# Designing a nanobody against holo-[acyl-carrier-protein] synthase

A tryptophan, the only one in the chain, sits among aromatic and acidic side chains on a largely helical face of holo-[acyl-carrier-protein] synthase from Campylobacterota. That face is the target of a 124-residue nanobody. All structures and binding effects here are computed, not measured.

Target sequence: MVGIDITSIERIDRIFRQYGMDFLEHFLSAQEIKILESKNLNVASMAGFWAAKEACSKALGVGIGKDLSFLDIIISYTPKKAPLITLTQHKLEKFHINNLALSISHDGGFAIAIVIASFV

Starting nanobody: DVQLVESGGGLVQPGGSLRLSCAASGFTFSDYDMGWFRQAPGKEREFIGAIDADRNKGYYAVSEKGRFTISRDNSKNTLYLQMNSLRPEDTAVYYCAALRRGRVMGEEENVIYWGQGTLVTVSS

A model of the two together, with the target as the first chain:
């Protein structure tokens, strides 16, 4: 199953200016925020994380809401800076996840993410 | 039928405090993020802040941070707005809103249900 999302960097910048850290805490864990802090709170990276979590929710067929929250979705990076995505253990079991693959790209003022899910 | 009924509005002096309530019925309150908007005379409606359904955590427009506190009591299906250090520019109709869960970026497109509004007037 495949999910895709495109997110305007300018829109994310406007939201971050308006809500500050409250915006980040809404959709990111403390550990994910620490990753963004190592990138100097780069807004393009915020947009990439937002797009990645939205794409993941689409790949699972549910969207963000009652069955899947932003904080159920966990983004990390390999030592070589490749993005990784997974869920909390409870949600991996609930959705019968075998594997999740993620790619993020930025161009033209947009962040785009694709998530491919395979199921057991 | 879905209803959101705000109360607690009225006249208050500058520097005063006011607590608004919003009683919800006709839907599962705990399934929604809940928020407050306001509309001052001659202005567009603006987002004040919201509180998520899951974490009971409030978030606010930067301009209102520190003066306003949003809370909810899911057992009473009620949303609250505590407003402190009120100023004449806080005069507005205040609206309760039920928001799509997880979509708490303060955009009206995320509102599923609107309240009828309660008038707050800050004047000496």
């Amino acid at each position: 199953m495949v999910g895709i999302d495109i997110t305007s960097i300018e829109r994310i910048d406007r939201i971050f200016r308006q809500y500050g850290m409250d915006f980040l805490e809404h959709f990111l864990s403390a550990q994910e925020i620490k990753i963004l802090e190592s990138k100097n709170l780069n807004v393009a990276s915020m947009a990439g994380f937002w797009a990645a979590k939205e794409a993941c929710s689409k790949a699972l067929g549910v969207g963000i809401g009652k069955d899947l929250s932003f904080l159920d979705i966990i983004i990390s990076y390999t030592p070589k800076k490749a993005p990784l995505i997974t869920l909390t253990q409870h949600k991996l079991e609930k959705f019968h996840i075998n594997n999740l693959a993620l790619s993020i790209s930025h161009d033209g003022g947009f962040a785009i993410a694709i998530v491919i899910a395979s199921f057991v | 039928d879905v209803q959101l009924v705000e109360s607690g509005g009225g006249l208050v002096q500058p520097g005063g405090s006011l607590r608004l309530s919003c009683a919800a019925s006709g839907f599962t309150f705990s399934d929604y993020d809940m928020g407050w908007f306001r509309q001052a005379p001659g202005k567009e409606r603006e987002f004040i802040g919201a509180i998520d359904a899951d974490r009971n955590k409030g978030y606010y427009a930067v301009s209102e941070k520190g003066r306003f506190t949003i809370s909810r009591d899911n057992s009473k299906n009620t949303l609250y707005l505590q407003m402190n250090s009120l100023r004449p520019e806080d005069t507005a109709v205040y609206y309760c809103a039920a928001l799509r869960r997880g979509r708490v970026m303060g955009e009206e497109e995320n509102v599923i249900y609107w309240g009828q509004g309660t008038l707050v007037t800050v004047s000496s």

Numbering runs sequentially along each chain, without an antibody scheme. Every swap is in the binder and is made on the best design so far.

## CDR2 and the middle of CDR3

Problem 1. In CDR2, Gly58 grazes target Asp22 and Tyr59 rests against it. What does Gly58→His + Tyr59→Lys do?

Solution. Computed binding goes down, and the nanobody has no reliable placement. Crowding at 58 or loss of the ring at 59 could be responsible.

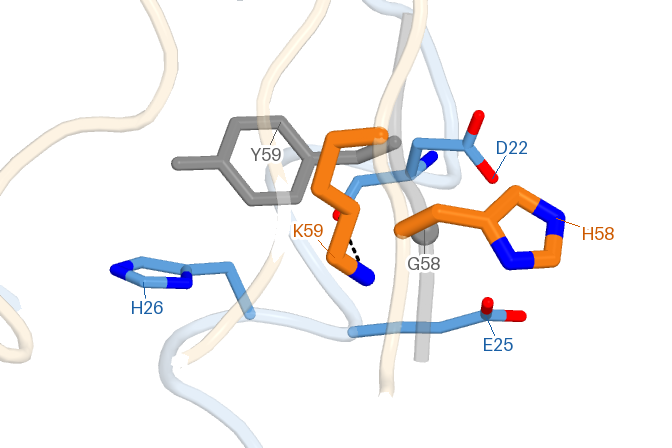
Gly58→His + Tyr59→Lys near target Asp22, Glu25 and His26, with old side chains gray, new ones orange and target residues blue. Throughout, dashed lines are the polar contacts of just the one model drawn; only those that persist from model to model count as bonds in the text.

Problem 2. Arg103 in CDR3 forms a salt bridge with target Glu54. How does Arg103→Gln fare?

Solution. The swap is disfavored by the calculation, which finds no convincing complex. Glutamine can hydrogen-bond but is neutral, so the lost charge pair is a likely cause.

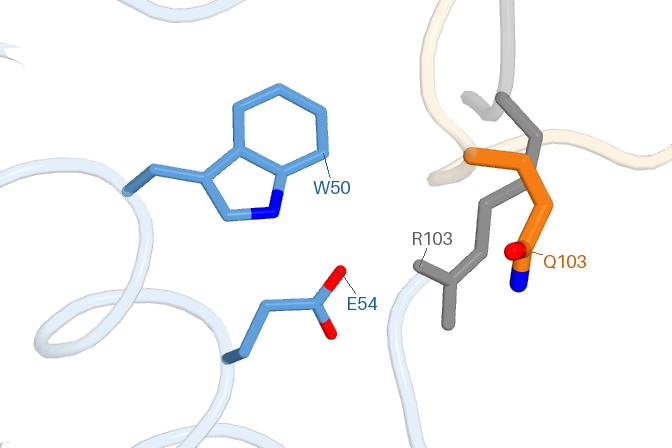
Arg103→Gln beside target Trp50 and Glu54.

Problem 3. Val104 in CDR3 lies against target His26. What follows from Val104→Glu?

Solution. It is predicted to weaken binding, and the docking becomes uncertain. In this version of the loop, a carboxylate may not repay the loss of a nonpolar contact.

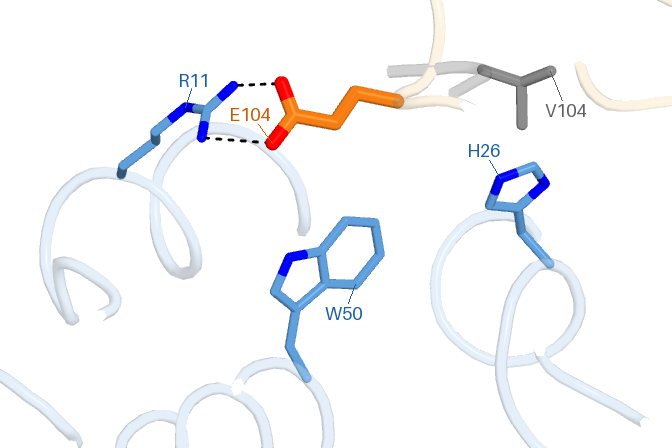
Val104→Glu with target Arg11, His26 and Trp50.

Problem 4. The backbone of Gly102 in CDR3 hydrogen-bonds to target His26. What does Gly102→Ala change?

Solution. Computed binding drops, with no dependable pose. The loop may need glycine's small size or backbone freedom. The starting nanobody remains the best design so far.

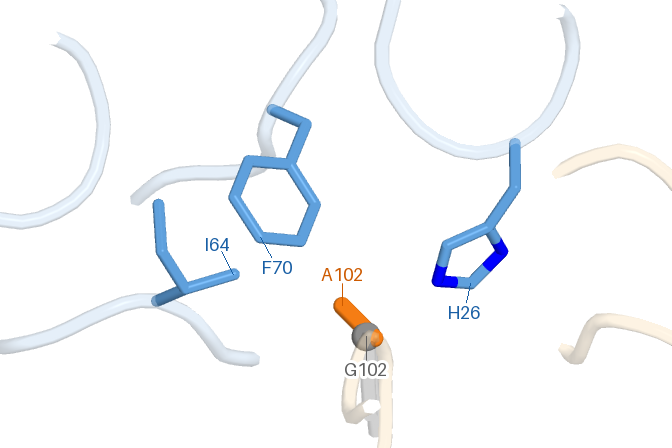
Gly102→Ala among target His26, Ile64 and Phe70.

## The target's aromatic patch and nearby loop

Problem 5. Tyr59 touches target Asp22. In CDR3, Met105 meets target Phe23 and makes a backbone hydrogen bond to Tyr19, while Ile112 has no steady partner. What comes of Tyr59→Phe + Met105→Phe + Ile112→Leu?

Solution. The design is favored by the calculation, and all three swaps carry forward. Phe59 touches target Asp22 and His26. Phe105 keeps the backbone bond and nestles against target Ile15, Tyr19, Phe23, His26 and Trp50. Binder Lys57 gains a salt bridge to target Asp22, though framework Tyr60 and Val62 lose backbone bonds. A ring at 105 plausibly fills the aromatic patch better, but its share is not isolated.

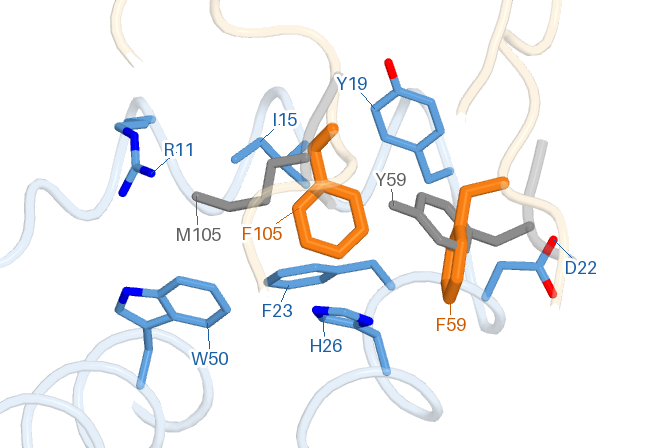
Met105→Phe + Tyr59→Phe against target Ile15, Tyr19, Asp22, Phe23, His26 and Trp50.

Problem 6. Arg101 in CDR3 leans on Gly65 in a target loop. Does Arg101→Asn matter?

Solution. Computed binding is about the same, so arginine stays. Asn101 also touches Gly65. Binder Arg55 gains a bond to the backbone of target His26, while Phe105 leaves target Trp50. Positive charge at 101 appears dispensable.

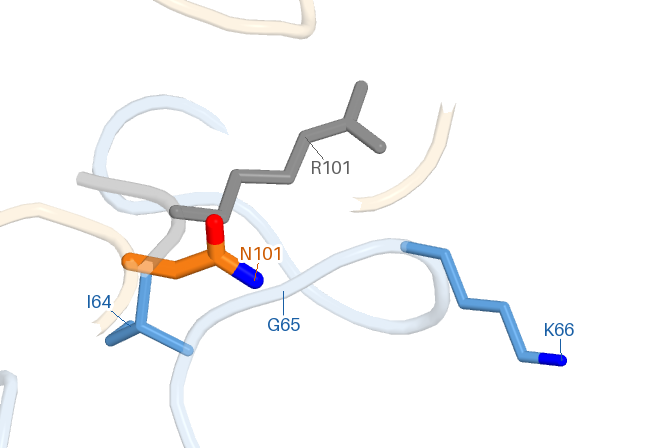
Arg101→Asn beside target Ile64, Gly65 and Lys66.

Problem 7. Phe29 in CDR1 has no steady contact, Asp54 in CDR2 brushes target Ser69, and Gly106 in CDR3 just reaches target Tyr19. What about Phe29→Val + Asp54→Ile + Gly106→Trp?

Solution. Predicted binding hardly moves, and the swaps are not kept. Trp106 covers target Ile15, Tyr19 and Phe23, while Val29 and Ile54 make no lasting contact. Binder residues 59 to 61 gain contacts, but 101 to 103 lose theirs with target Gly65, His26 and Glu54. Gains and losses may cancel.

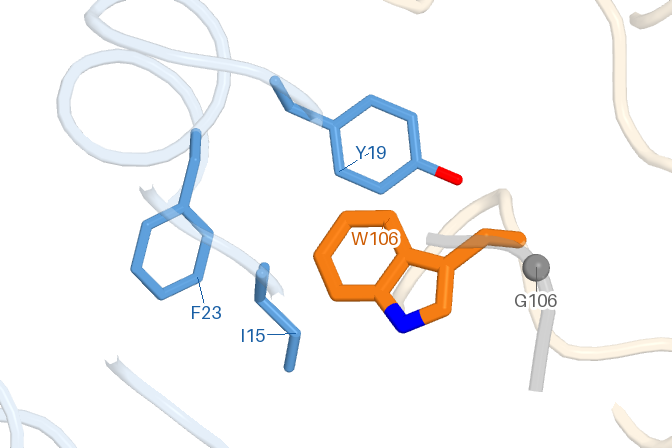
Gly106→Trp with target Ile15, Tyr19 and Phe23.

Problem 8. Asn56 in CDR2 has no regular target partner, and Gly106 skims target Tyr19. How does Asn56→Gly + Gly106→Trp compare?

Solution. The calculation disfavors the pair. Trp106 reaches only target Ile15, and the salt bridge to target Asp22 passes from binder Lys57 to Lys65. The ring may be poorly seated, or glycine may loosen CDR2.

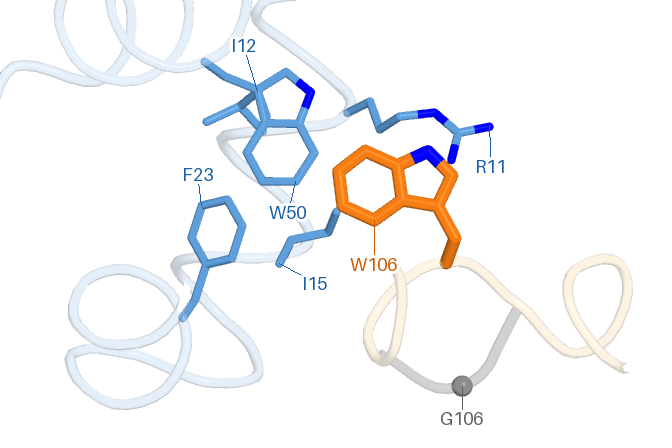
Gly106→Trp near target Ile15, Phe23 and Trp50, with the old binder laid onto the new pose.

Problem 9. Val104 still touches target His26, now with Phe105 as its neighbor. What does Val104→Glu do here?

Solution. Computed binding falls, and no trustworthy arrangement emerges. The adjacent phenylalanine is apparently not enough to accommodate the acid.

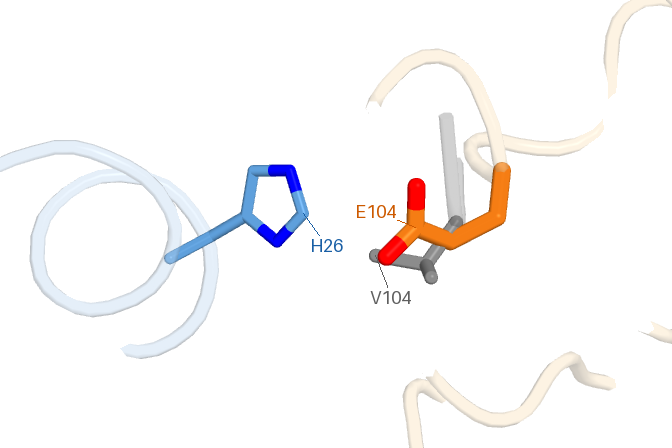
Val104→Glu next to target His26.

Problem 10. Phe59 touches target Asp22 and His26, Phe105 spans the aromatic patch, and Leu112 has no steady contact. What results from Phe59→Tyr + Phe105→Met + Leu112→Asp?

Solution. The set is predicted to weaken binding. Tyr59 keeps both contacts and adds target Glu25, but Met105 only grazes target Tyr19. Lost aromatic packing is a reasonable explanation, although Asp112, still without a partner, could also disturb the loop.

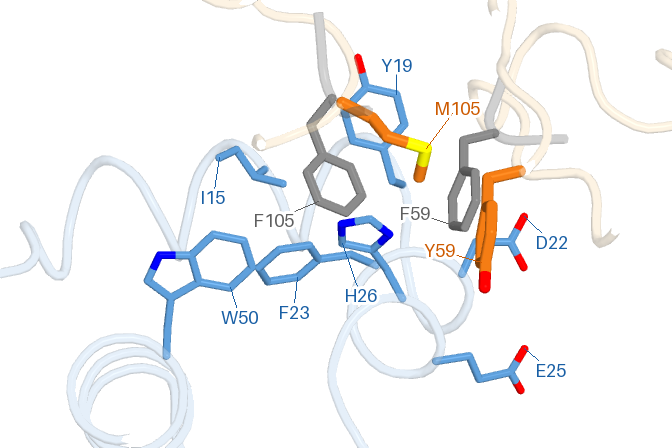
Phe105→Met + Phe59→Tyr with target Tyr19, Asp22, Phe23, Glu25 and His26.

Problem 11. Arg101 rests on target Gly65. What is the effect of Arg101→Met?

Solution. Computed binding goes up, and Met101 joins the best design so far. It touches the same glycine, so the contacts do not explain the gain. Since asparagine makes little difference, nonpolar character may matter more than removing the charge.

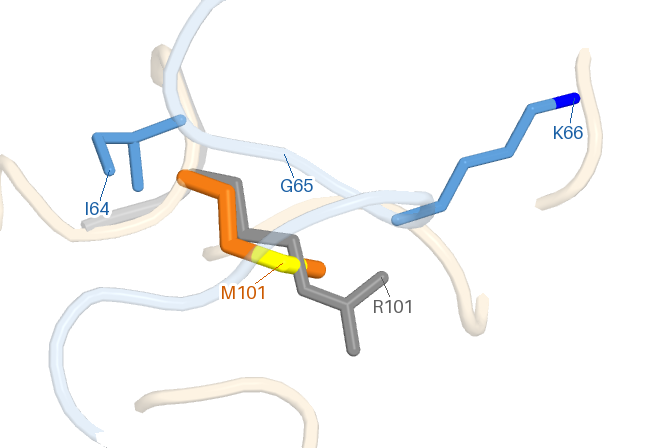
Arg101→Met beside target Ile64, Gly65 and Lys66.

Problem 12. Val104 contacts target His26, and Gly106 has no steady partner. What happens with Val104→Glu + Gly106→Trp?

Solution. The pair is predicted to strengthen binding, and both are kept. Glu104 lies against target Trp50, despite the like charge of target Glu54 nearby. Trp106 covers target Ile15, Tyr19 and Phe23, taking the first two over from Phe105. Binder Phe47, Lys57 and Phe59 add contacts, while Met101 eases off target Gly65. Neither swap features in an earlier improvement, so they may work together by reseating the loop, perhaps helped by Met101.

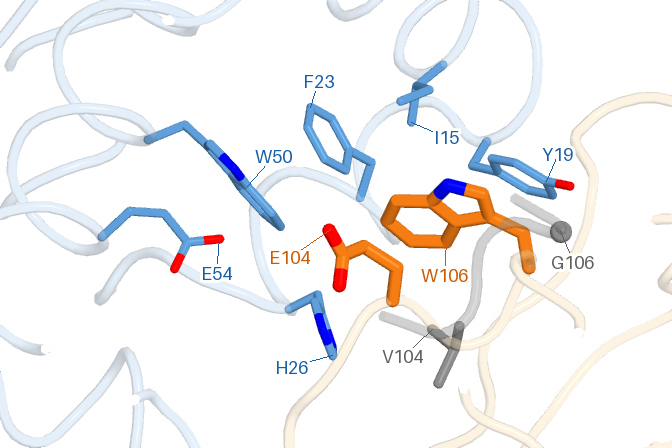
Val104→Glu + Gly106→Trp among target Ile15, Tyr19, Phe23, Trp50 and Glu54.

## The target's glutamates and the rings around them

Problem 13. In CDR2, Arg55 bonds to the backbone of target Glu25 and touches Leu71, while Lys57 pairs with that glutamate's charge. Trp106 covers target Ile15, Tyr19 and Phe23. How does Arg55→Met + Lys57→Gln + Trp106→Phe fare?

Solution. Computed binding goes down sharply, with no credible pose. Removing two positive charges beside an acidic helix may be costly, as may shrinking the ring.

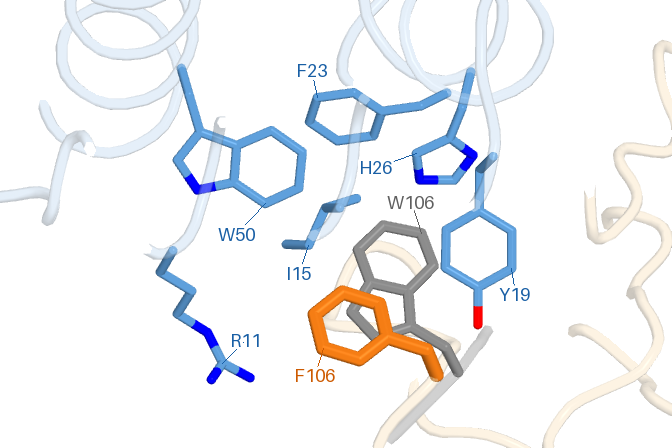
Trp106→Phe near target Ile15, Tyr19, Phe23 and Trp50.

Problem 14. Arg103 pairs with target Glu54, touches Ile64 and bonds through its backbone to His26. What does Arg103→Lys do?

Solution. The calculation disfavors it. Lys103 keeps the salt bridge and backbone bond but loses Ile64, while Trp106 adds target His26. Charge alone seems insufficient, and arginine's longer reach and flat end probably fit better.

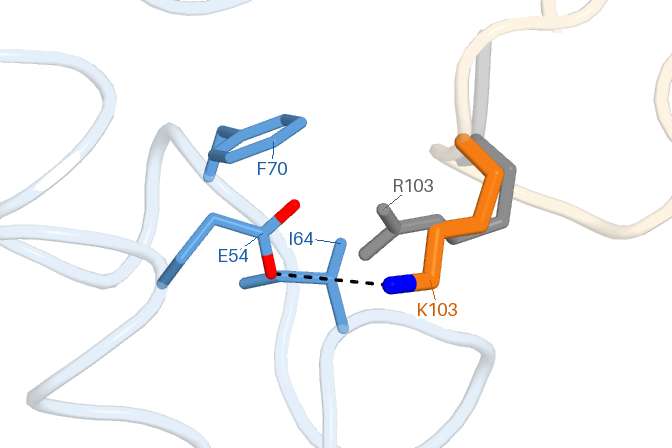
Arg103→Lys with target Glu54, Ile64 and Phe70.

Problem 15. Phe59 contacts target Tyr19, Asp22, Phe23 and His26. Met101 skims target Ile64 and Gly65, and Trp106 sits on the aromatic patch. What comes of Phe59→Tyr + Met101→Glu + Trp106→Leu?

Solution. The design is predicted to weaken binding greatly and cannot be placed with confidence. A buried hydroxyl, an added acid or the loss of the large ring could each contribute.

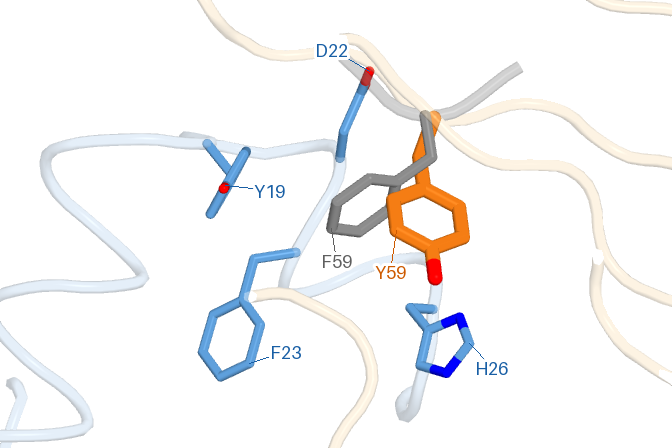
Phe59→Tyr among target Tyr19, Asp22, Phe23 and His26.

Problem 16. Arg55 engages target Glu25 and Leu71, and Arg103 engages target His26, Glu54 and Ile64. What follows from Arg55→Gly + Arg103→Leu?

Solution. The pair is strongly disfavored by the calculation, leaving no reliable complex. Neither replacement can form side-chain hydrogen bonds or salt bridges, so two polar anchors are probably lost together.

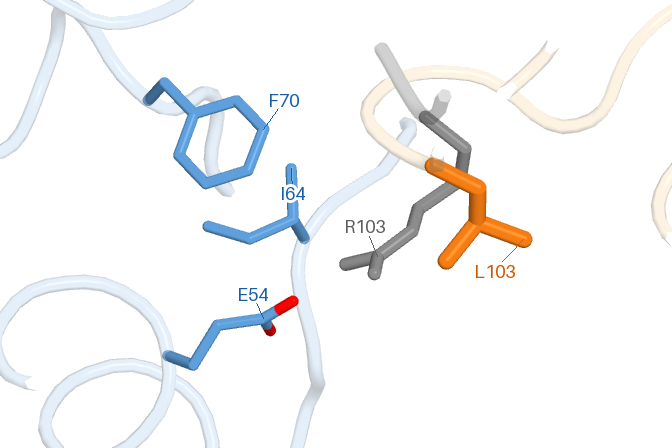
Arg103→Leu beside target Glu54, Ile64 and Phe70.

## The whole interface

Design 12 is the best overall, carrying Tyr59→Phe + Arg101→Met + Val104→Glu + Met105→Phe + Gly106→Trp + Ile112→Leu. Its computed binding is far better than that of the start, and its interface is predicted with moderate confidence.

Final nanobody: DVQLVESGGGLVQPGGSLRLSCAASGFTFSDYDMGWFRQAPGKEREFIGAIDADRNKGFYAVSEKGRFTISRDNSKNTLYLQMNSLRPEDTAVYYCAALRMGREFWEEENVLYWGQGTLVTVSS

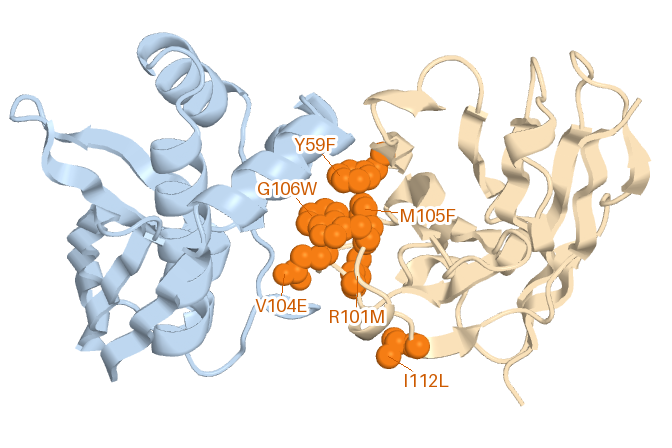
The final complex, with the target pale blue, the binder pale orange and side chains that differ from the start as orange spheres.

The predictions favor aromatic side chains at binder positions 59, 105 and 106, spread over target Ile15, Tyr19, Phe23 and His26, although each is tested only in combination. They also favor arginine at 103 facing target Glu54, glycine at 102 and methionine at 101. In the model, binder Arg55, Lys57 and Lys65 supply positive charge along target Glu25 and Asp22, and framework Phe47 and Val62 rest on target Tyr19.

The calculations argue against replacing Arg103, even with lysine, enlarging Gly102, or making combined swaps that strip CDR2's positive charges or shrink CDR3's rings. Glutamate at 104 is disfavored as a lone swap and favored only in the company of Trp106 and Met101, so these loop positions are best judged together.